# Side-chain requirements of a minibinder for an Acinetobacter celticus protein

The target is a zinc-binding domain-containing protein from Acinetobacter celticus, possibly represented here by a single domain.

Target sequence: MPSKVNKVDQPSKYIETELGKEKLCIECNEYWPLDDEFWSHRIVALVGGNTSKRYESVCKSCYDIRYRPNRTKTKNRIKSAYEKRAVI

Its binding site spans strands, loops and helices and mixes aromatic with acidic side chains. The binder is a 75-residue minibinder with three helices.

Starting binder sequence: SPVIYNFMMNFLELKRRAPRIAAEFKPEFRRLLLRFSRRRARARASRRAYRAYLRAEDELYRLLRRLRRAVRAAQ

Here is the predicted structure of the unmutated complex.
Amino acid sequence: MPSKVNKVDQPSKYIETELGKEKLCIECNEYWPLDDEFWSHRIVALVGGNTSKRYESVCKSCYDIRYRPNRTKTKNRIKSAYEKRAVI
Amino acid sequence: SPVIYNFMMNFLELKRRAPRIAAEFKPEFRRLLLRFSRRRARARASRRAYRAYLRAEDELYRLLRRLRRAVRAAQ
Repeated sequence: MPSKVNKVDQPSKYIETELGKEKLCIECNEYWPLDDEFWSHRIVALVGGNTSKRYESVCKSCYDIRYRPNRTKTKNRIKSAYEKRAVI
Repeated sequence: SPVIYNFMMNFLELKRRAPRIAAEFKPEFRRLLLRFSRRRARARASRRAYRAYLRAEDELYRLLRRLRRAVRAAQ
């Protein structure tokens, strides 16, 4: 498999796993499944008027720490709700 | 999904605090994430499938609690 000289020192941007195609988050250095569950995306315009969906280079968690810090402060409430719903 | 988001946030916080401990948990985390993802994809098929999905969710939260406990014990 050919690669540029400098790319040998970098981990693969994408891997295939039993979860499907996964992308490397450049912030946390973890691979996550490449879908809307784990990544934010943008809609970018292409030449000719079409659009394309572009996933970010950082996972949803790292994205929110960088761009949506208020969202990161409310996460604990969801665990409590799940515990109440999972009644015995 | 609030489950995935909460897990990502908490796992990554604990990884930042104790990267070696988080690495020890990573194989089990990956296995449970696979199980969760597969069961979530089928959760609308039946009540039994939905309950299996909820059990996979519980396994992820139990892993997170075990990891947090291990990190605290090392501090």

All structures and binding outcomes described here are computed, not measured. Each trial mutates the working design, meaning the best binder so far, and is compared with it.

## Helix 1 and the edges of the interface

Carrying Asn6Asp in helix 1, the binder is predicted to attach to the target more firmly. Asn6 rests against the target's Ile78, whereas Asp6 lies against Tyr82. The binder's Phe7 and Phe11 also come to rest on the target's Trp32, which Leu12 leaves, and Phe11 reaches Glu30. The gain may owe more to this aromatic packing than to the new charge. This variant becomes the working design.

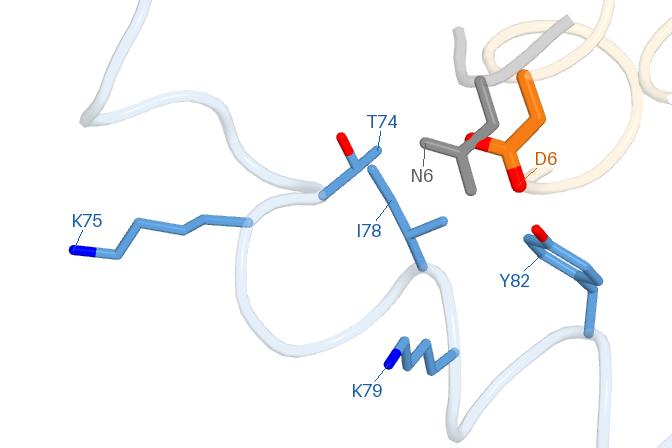
Asn6Asp near the target's Ile78 and Tyr82, with the old side chain gray, the new one orange and target residues blue. Each close-up shows one of several predicted models, with close polar atoms joined by dashes; a bond that most other predictions lack is treated as absent in the text.

The model suggests that Tyr61Arg, in helix 3, leaves affinity about where it was. The tyrosine packs against the target's Tyr82 and Arg85, while the arginine puts a like charge beside Arg85, and the binder shifts. The contacts do not explain why this costs so little. The mutation is not kept.

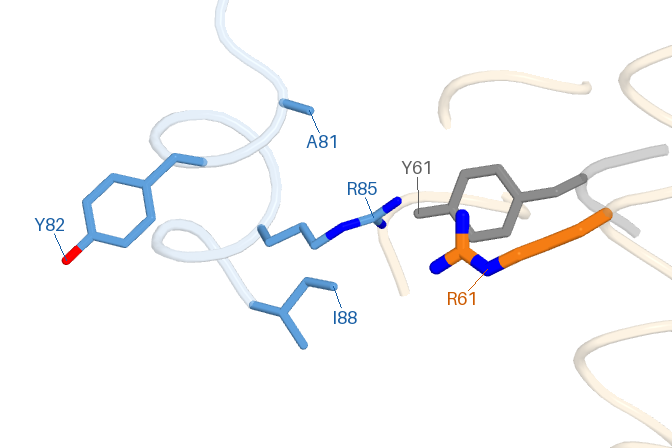
Tyr61Arg with the target's Tyr82 and Arg85.

The binder carrying Arg31Gln, in helix 2, roughly matches the working design in predicted binding. Both side chains only graze the target's Glu18, so the charge apparently does little here. Arg31 stays.

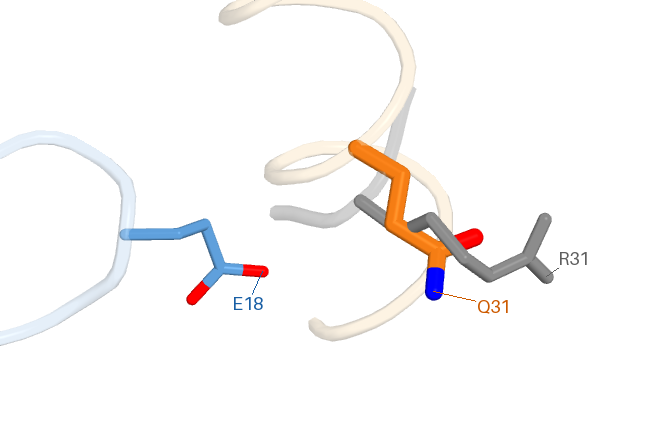
Arg31Gln with the target's Glu18.

With Glu57Gln in helix 3, the modelled interaction is about as strong as that of the working design. A salt bridge to the target's Arg85 disappears, and glutamine finds no lasting partner. The bridge seems dispensable, as exposed ion pairs often are, but nothing is gained and Glu57 remains.

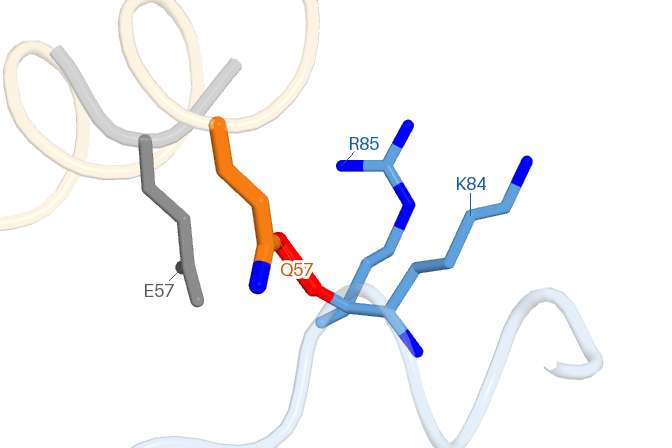
Glu57Gln with the target's Lys84 and Arg85.

## Helices 1 and 2 against the central site

Carrying Arg30Gly in helix 2, the binder is expected to attach far less firmly. Arg30 lies along the target's Thr17, Glu18 and Leu19 and forms a salt bridge with Glu22, whereas glycine merely brushes Leu19. The binder moves, and although its Arg31 now pairs with Glu18, helix 1 loses contacts with the target's Trp32, Glu37 and Asp64. Arg30 probably anchors the binder through both length and charge, and glycine may also loosen the helix. Arg30 is retained.

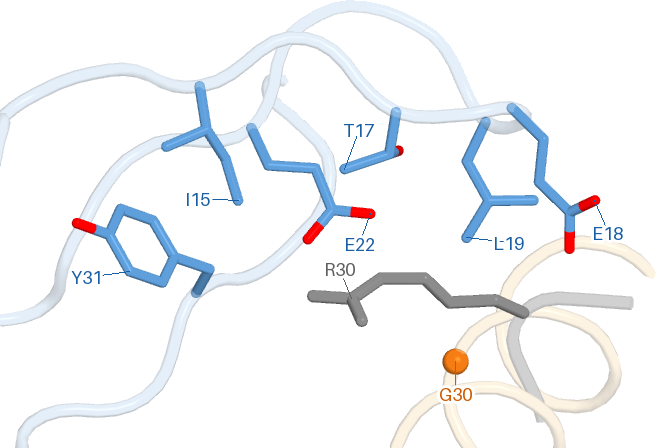
Arg30Gly with the target's Thr17, Glu18, Leu19 and Glu22.

The model suggests that Arg40Lys, also in helix 2, leaves affinity essentially unchanged. Either residue offers a positive charge while scarcely reaching the target's Glu37. The working design keeps arginine.

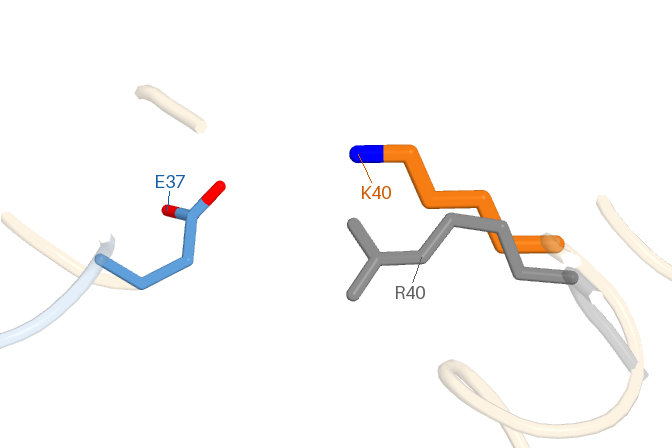
Arg40Lys with the target's Glu37.

The binder carrying Tyr5Leu and Lys15Met, both in helix 1, falls far short of the working design in predicted binding. Tyr5 packs against and hydrogen-bonds to the target's Asp64. Lys15 forms a salt bridge with the target's Glu30 and a hydrogen bond to the backbone of Cys28. Neither nonpolar replacement can make such bonds, and the variant cannot be placed on the target with confidence. The loss cannot be divided between the mutations, and both are discarded.

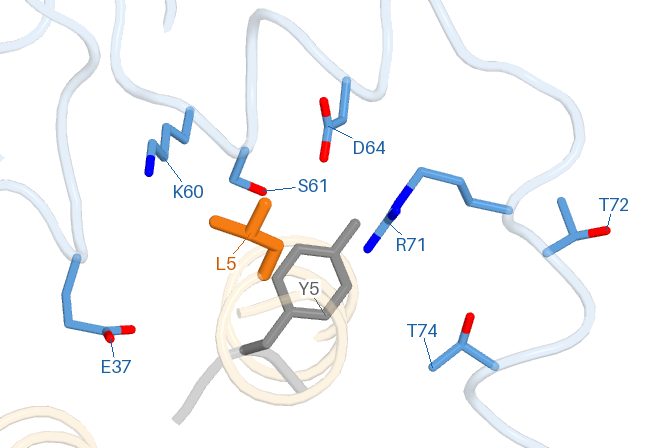
Tyr5Leu with the target's Lys60, Ser61 and Asp64.

With Leu33Phe in helix 2, the computed interaction is much weaker. Leucine fits against the target's Leu19 and Phe38, while phenylalanine trades Leu19 for Trp32. The binder shifts, and its Phe7 and Phe11 leave Trp32, although Leu12 returns to it. The larger ring probably crowds an already occupied hydrophobic patch, so Leu33 stays.

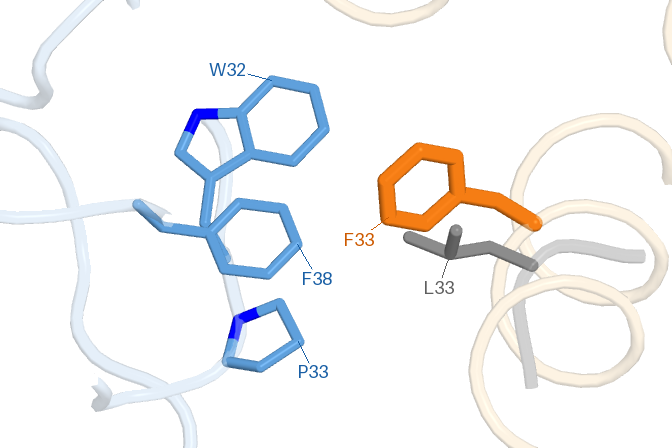
Leu33Phe with the target's Trp32, Pro33 and Phe38, the old binder overlaid on the new pose.

## The borders of the hydrophobic patch

Carrying Met9Ile in helix 1 and Ser37Arg in helix 2, the binder is predicted to attach more firmly. Isoleucine keeps methionine's contacts with the target's Ser61 and Ile65 and adds Thr72. Serine has no stable partner, but arginine is long enough to form salt bridges with the target's Asp35 and Glu37. Either mutation could contribute, and both enter the working design.

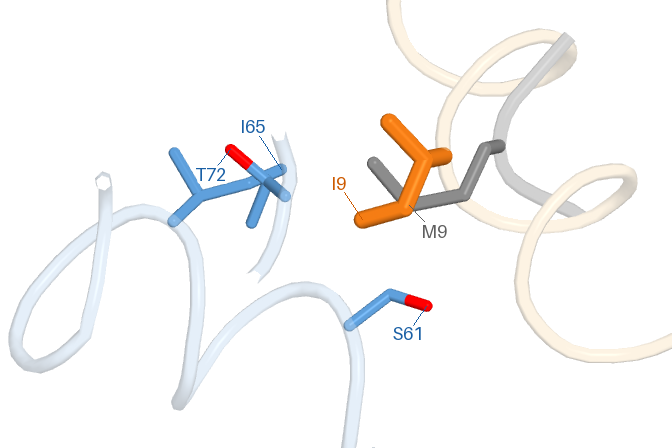
Met9Ile with the target's Ser61, Ile65 and Thr72.

The model suggests that Leu34His, in helix 2, leaves affinity near its previous level. Leucine packs against the target's Glu18 and Leu19, whereas histidine keeps only Glu18 and hydrogen-bonds to its backbone. That bond may offset the losses, which include the binder's Phe29 contact with the target's Trp32 and the Arg40 bridge to Glu37. Leu34 remains.

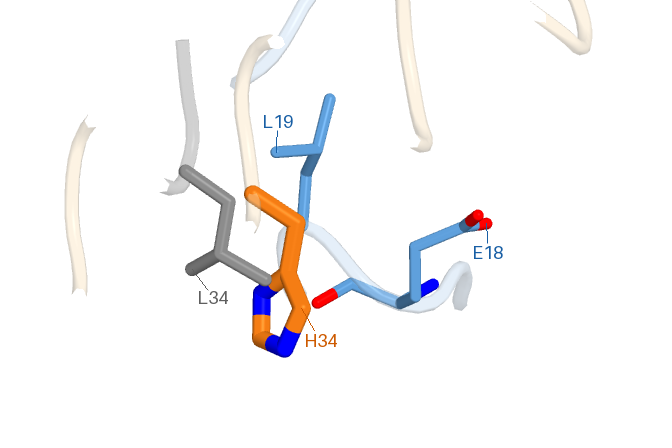
Leu34His with the target's Glu18 and Leu19.

The binder carrying Ile9Thr is predicted to bind about as well as the working design. The smaller threonine touches the target's Thr72 but not Ser61 or Ile65, and the binder's Phe29 again leaves Trp32. Extensive packing at position 9 therefore seems unnecessary. Ile9 is kept.

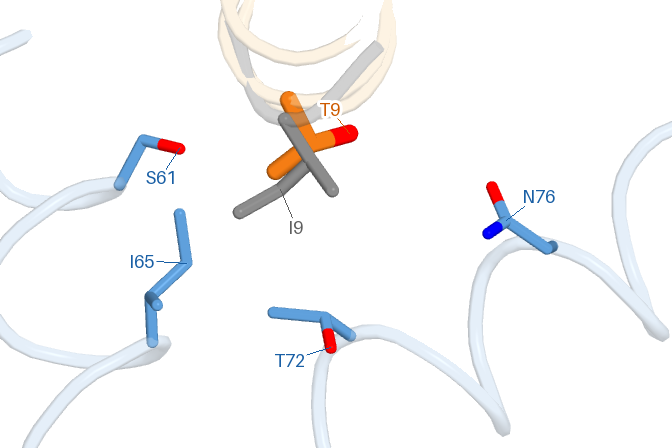
Ile9Thr with the target's Ser61, Ile65 and Thr72.

With Ser1Ala at the N-terminus and Tyr61Thr in helix 3, the modelled interaction is comparable to that of the working design. Residue 1 hydrogen-bonds to the target's Glu37 through its backbone, which alanine does equally well. Tyr61 now only skims the target's Ile78, Lys79, Ser80 and Lys84, so little is lost when threonine falls out of contact. Neither mutation is adopted.

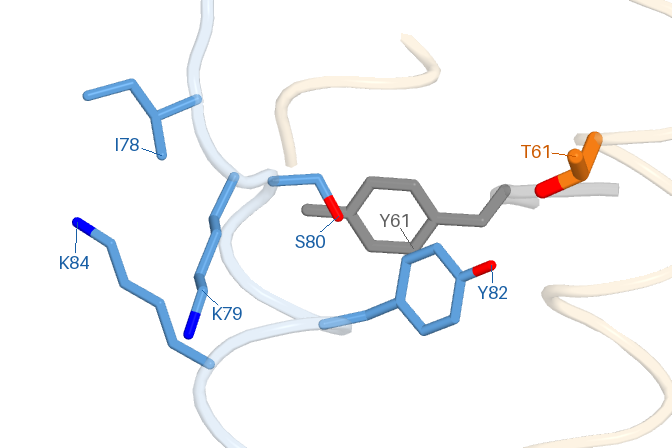
Tyr61Thr with the target's Ile78, Lys79, Ser80 and Lys84.

Carrying Arg37Lys in helix 2 and Leu54Asp in helix 3, the binder is expected to attach with similar firmness. Lysine preserves the salt bridge to the target's Asp35 but not the one to Glu37, suggesting that one may suffice. Aspartate gives up only a glancing contact with the target's Ala81. The working design is unchanged.

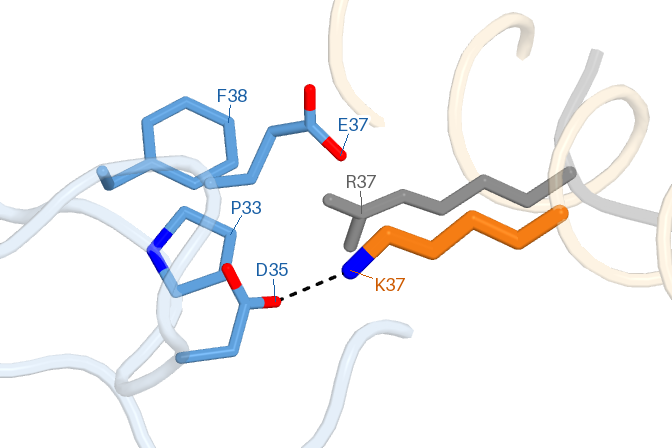
Arg37Lys with the target's Asp35 and Glu37.

## Contacts across the three helices

The model suggests that Arg40Tyr in helix 2, together with Arg62Ser in helix 3, leaves affinity far lower. Tyrosine loses Arg40's salt bridge to the target's Glu37, and serine loses a faint contact with Tyr82. The binder shifts, drawing its Phe7 and Lys26 off the target's Trp32. Since the same bridge vanishes with Leu34His at no evident cost, its loss alone is an unconvincing explanation. Both mutations are dropped.

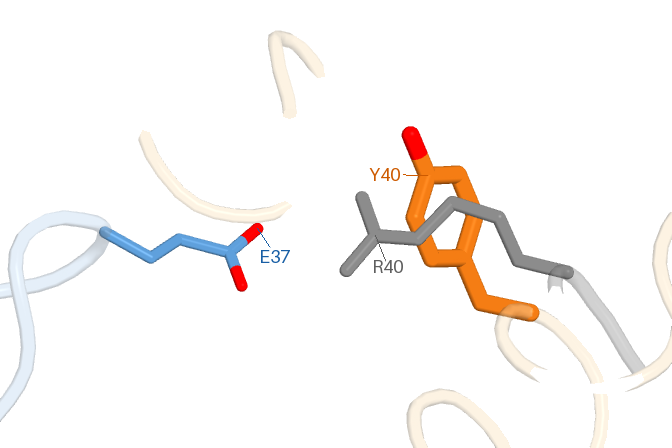
Arg40Tyr with the target's Glu37.

The binder carrying Ile4Arg in helix 1 and Tyr61Phe in helix 3 underperforms the working design in predicted binding. Ile4 packs on the target's Phe38, whereas arginine turns toward Ser61, pairing with Asp64 but approaching the like-charged Lys60. Phe61 settles against the target's Ile78 and Lys79, which tyrosine only skims. The binder moves, and helix 1 loses packing on the target's Trp32 and Cys59. Given the tolerance of position 61, Ile4Arg is the likelier cause, though it is not tested alone. Neither is kept.

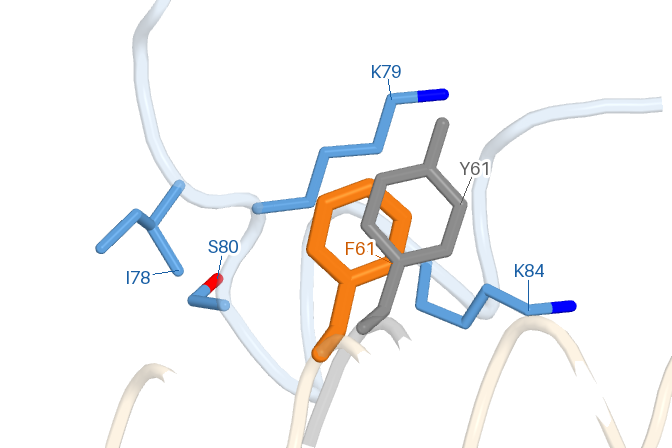
Tyr61Phe with the target's Ile78 and Lys79.

With Phe7His in helix 1 and Leu34Ile in helix 2, the computed interaction is much weaker. Isoleucine preserves leucine's packing on the target's Glu18 and Leu19. The more polar histidine, however, does not hold Phe7's place on the target's Trp32, and the binder's Phe11 loses that contact too. This points to disrupted aromatic packing, although an effect of the branched isoleucine cannot be excluded. Both are set aside.

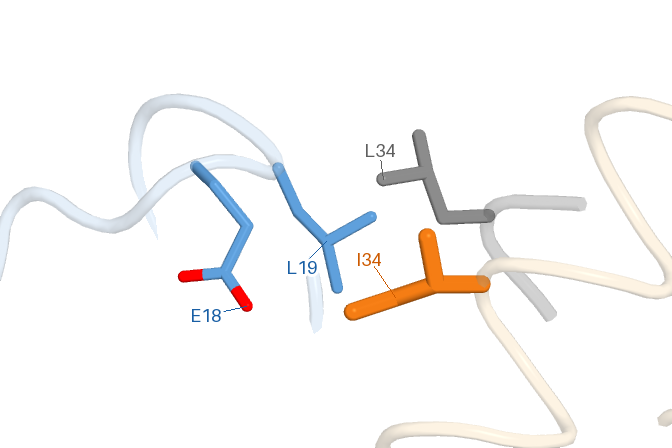
Leu34Ile with the target's Glu18 and Leu19.

Carrying Asp6Asn and Tyr61Arg, the binder is predicted to attach about as firmly as before. Asp6 by now only grazes the target's Thr74, while asparagine hydrogen-bonds to the backbone of Lys75 and Asn76. Arg61 replaces tyrosine's faint contacts with a like charge near the target's Lys84. The earlier advantage of aspartate thus appears to depend on context. The working design keeps Asp6 and Tyr61.

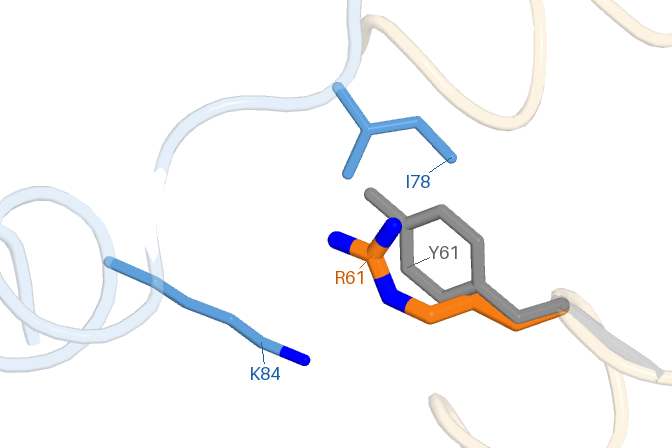
Tyr61Arg with the target's Ile78 and Lys84, the old binder overlaid on the new pose.

The model suggests that Lys15Glu, in helix 1, leaves affinity far lower. Glutamate loses lysine's salt bridge to the target's Glu30 and its hydrogen bond to the Cys28 backbone, and probably repels Glu30. The binder shifts, and its Phe7 moves from the target's Trp32 to Ile78. This agrees with the earlier loss involving Lys15Met, and lysine is retained.

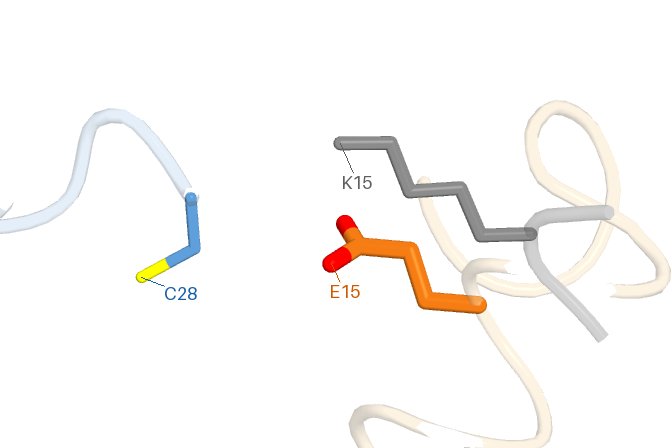
Lys15Glu with the target's Cys28, the old binder overlaid on the new pose.

## The interface as a whole

The best design carries Asn6Asp, Met9Ile and Ser37Arg. It is predicted to bind far better than the starting design, with a confidently modelled interface.

Final binder sequence: SPVIYDFMINFLELKRRAPRIAAEFKPEFRRLLLRFRRRRARARASRRAYRAYLRAEDELYRLLRRLRRAVRAAQ

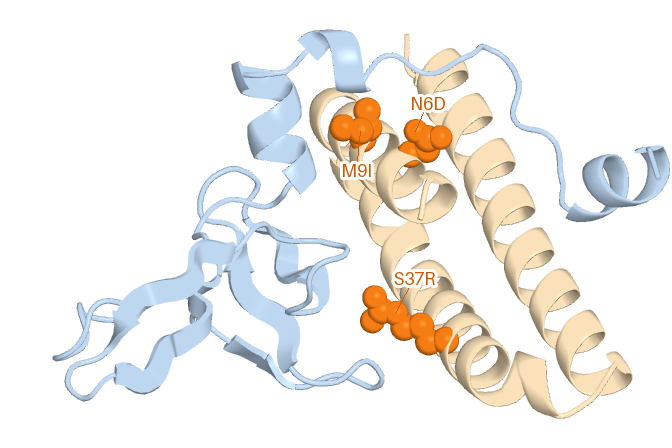
The final complex, with the target pale blue, the binder pale orange and side chains that differ from the start as orange spheres.

The predictions favor a binder that covers the target's Trp32 and Phe38 with closely fitting hydrophobic side chains: phenylalanine at binder positions 7 and 11, isoleucine at 4 and leucine at 33. Met8 and Phe29 share this patch, though neither is mutated here. Phe7 leaves Trp32 in every weakened variant that can be confidently placed.

Around this core, the predictions favor positive charges facing the target's acids. The evidence is clearest for the binder's Lys15 opposite Glu30 and its Arg30 opposite Glu22. Arginine or lysine suits binder positions 37 and 40, near the target's Asp35 and Glu37, and Tyr5 supplies a hydrogen bond to Asp64. Binder positions 1, 9, 31, 54, 57 and 61 tolerate the replacements tried, and position 34 accepts histidine.

The changes to avoid are reversing the charge at binder position 15, removing the side chain at 30 and placing a larger ring at 33. Evidence from paired mutations also argues, less directly, against polar or charged residues at 4 and 7, leucine at 5 and tyrosine at 40.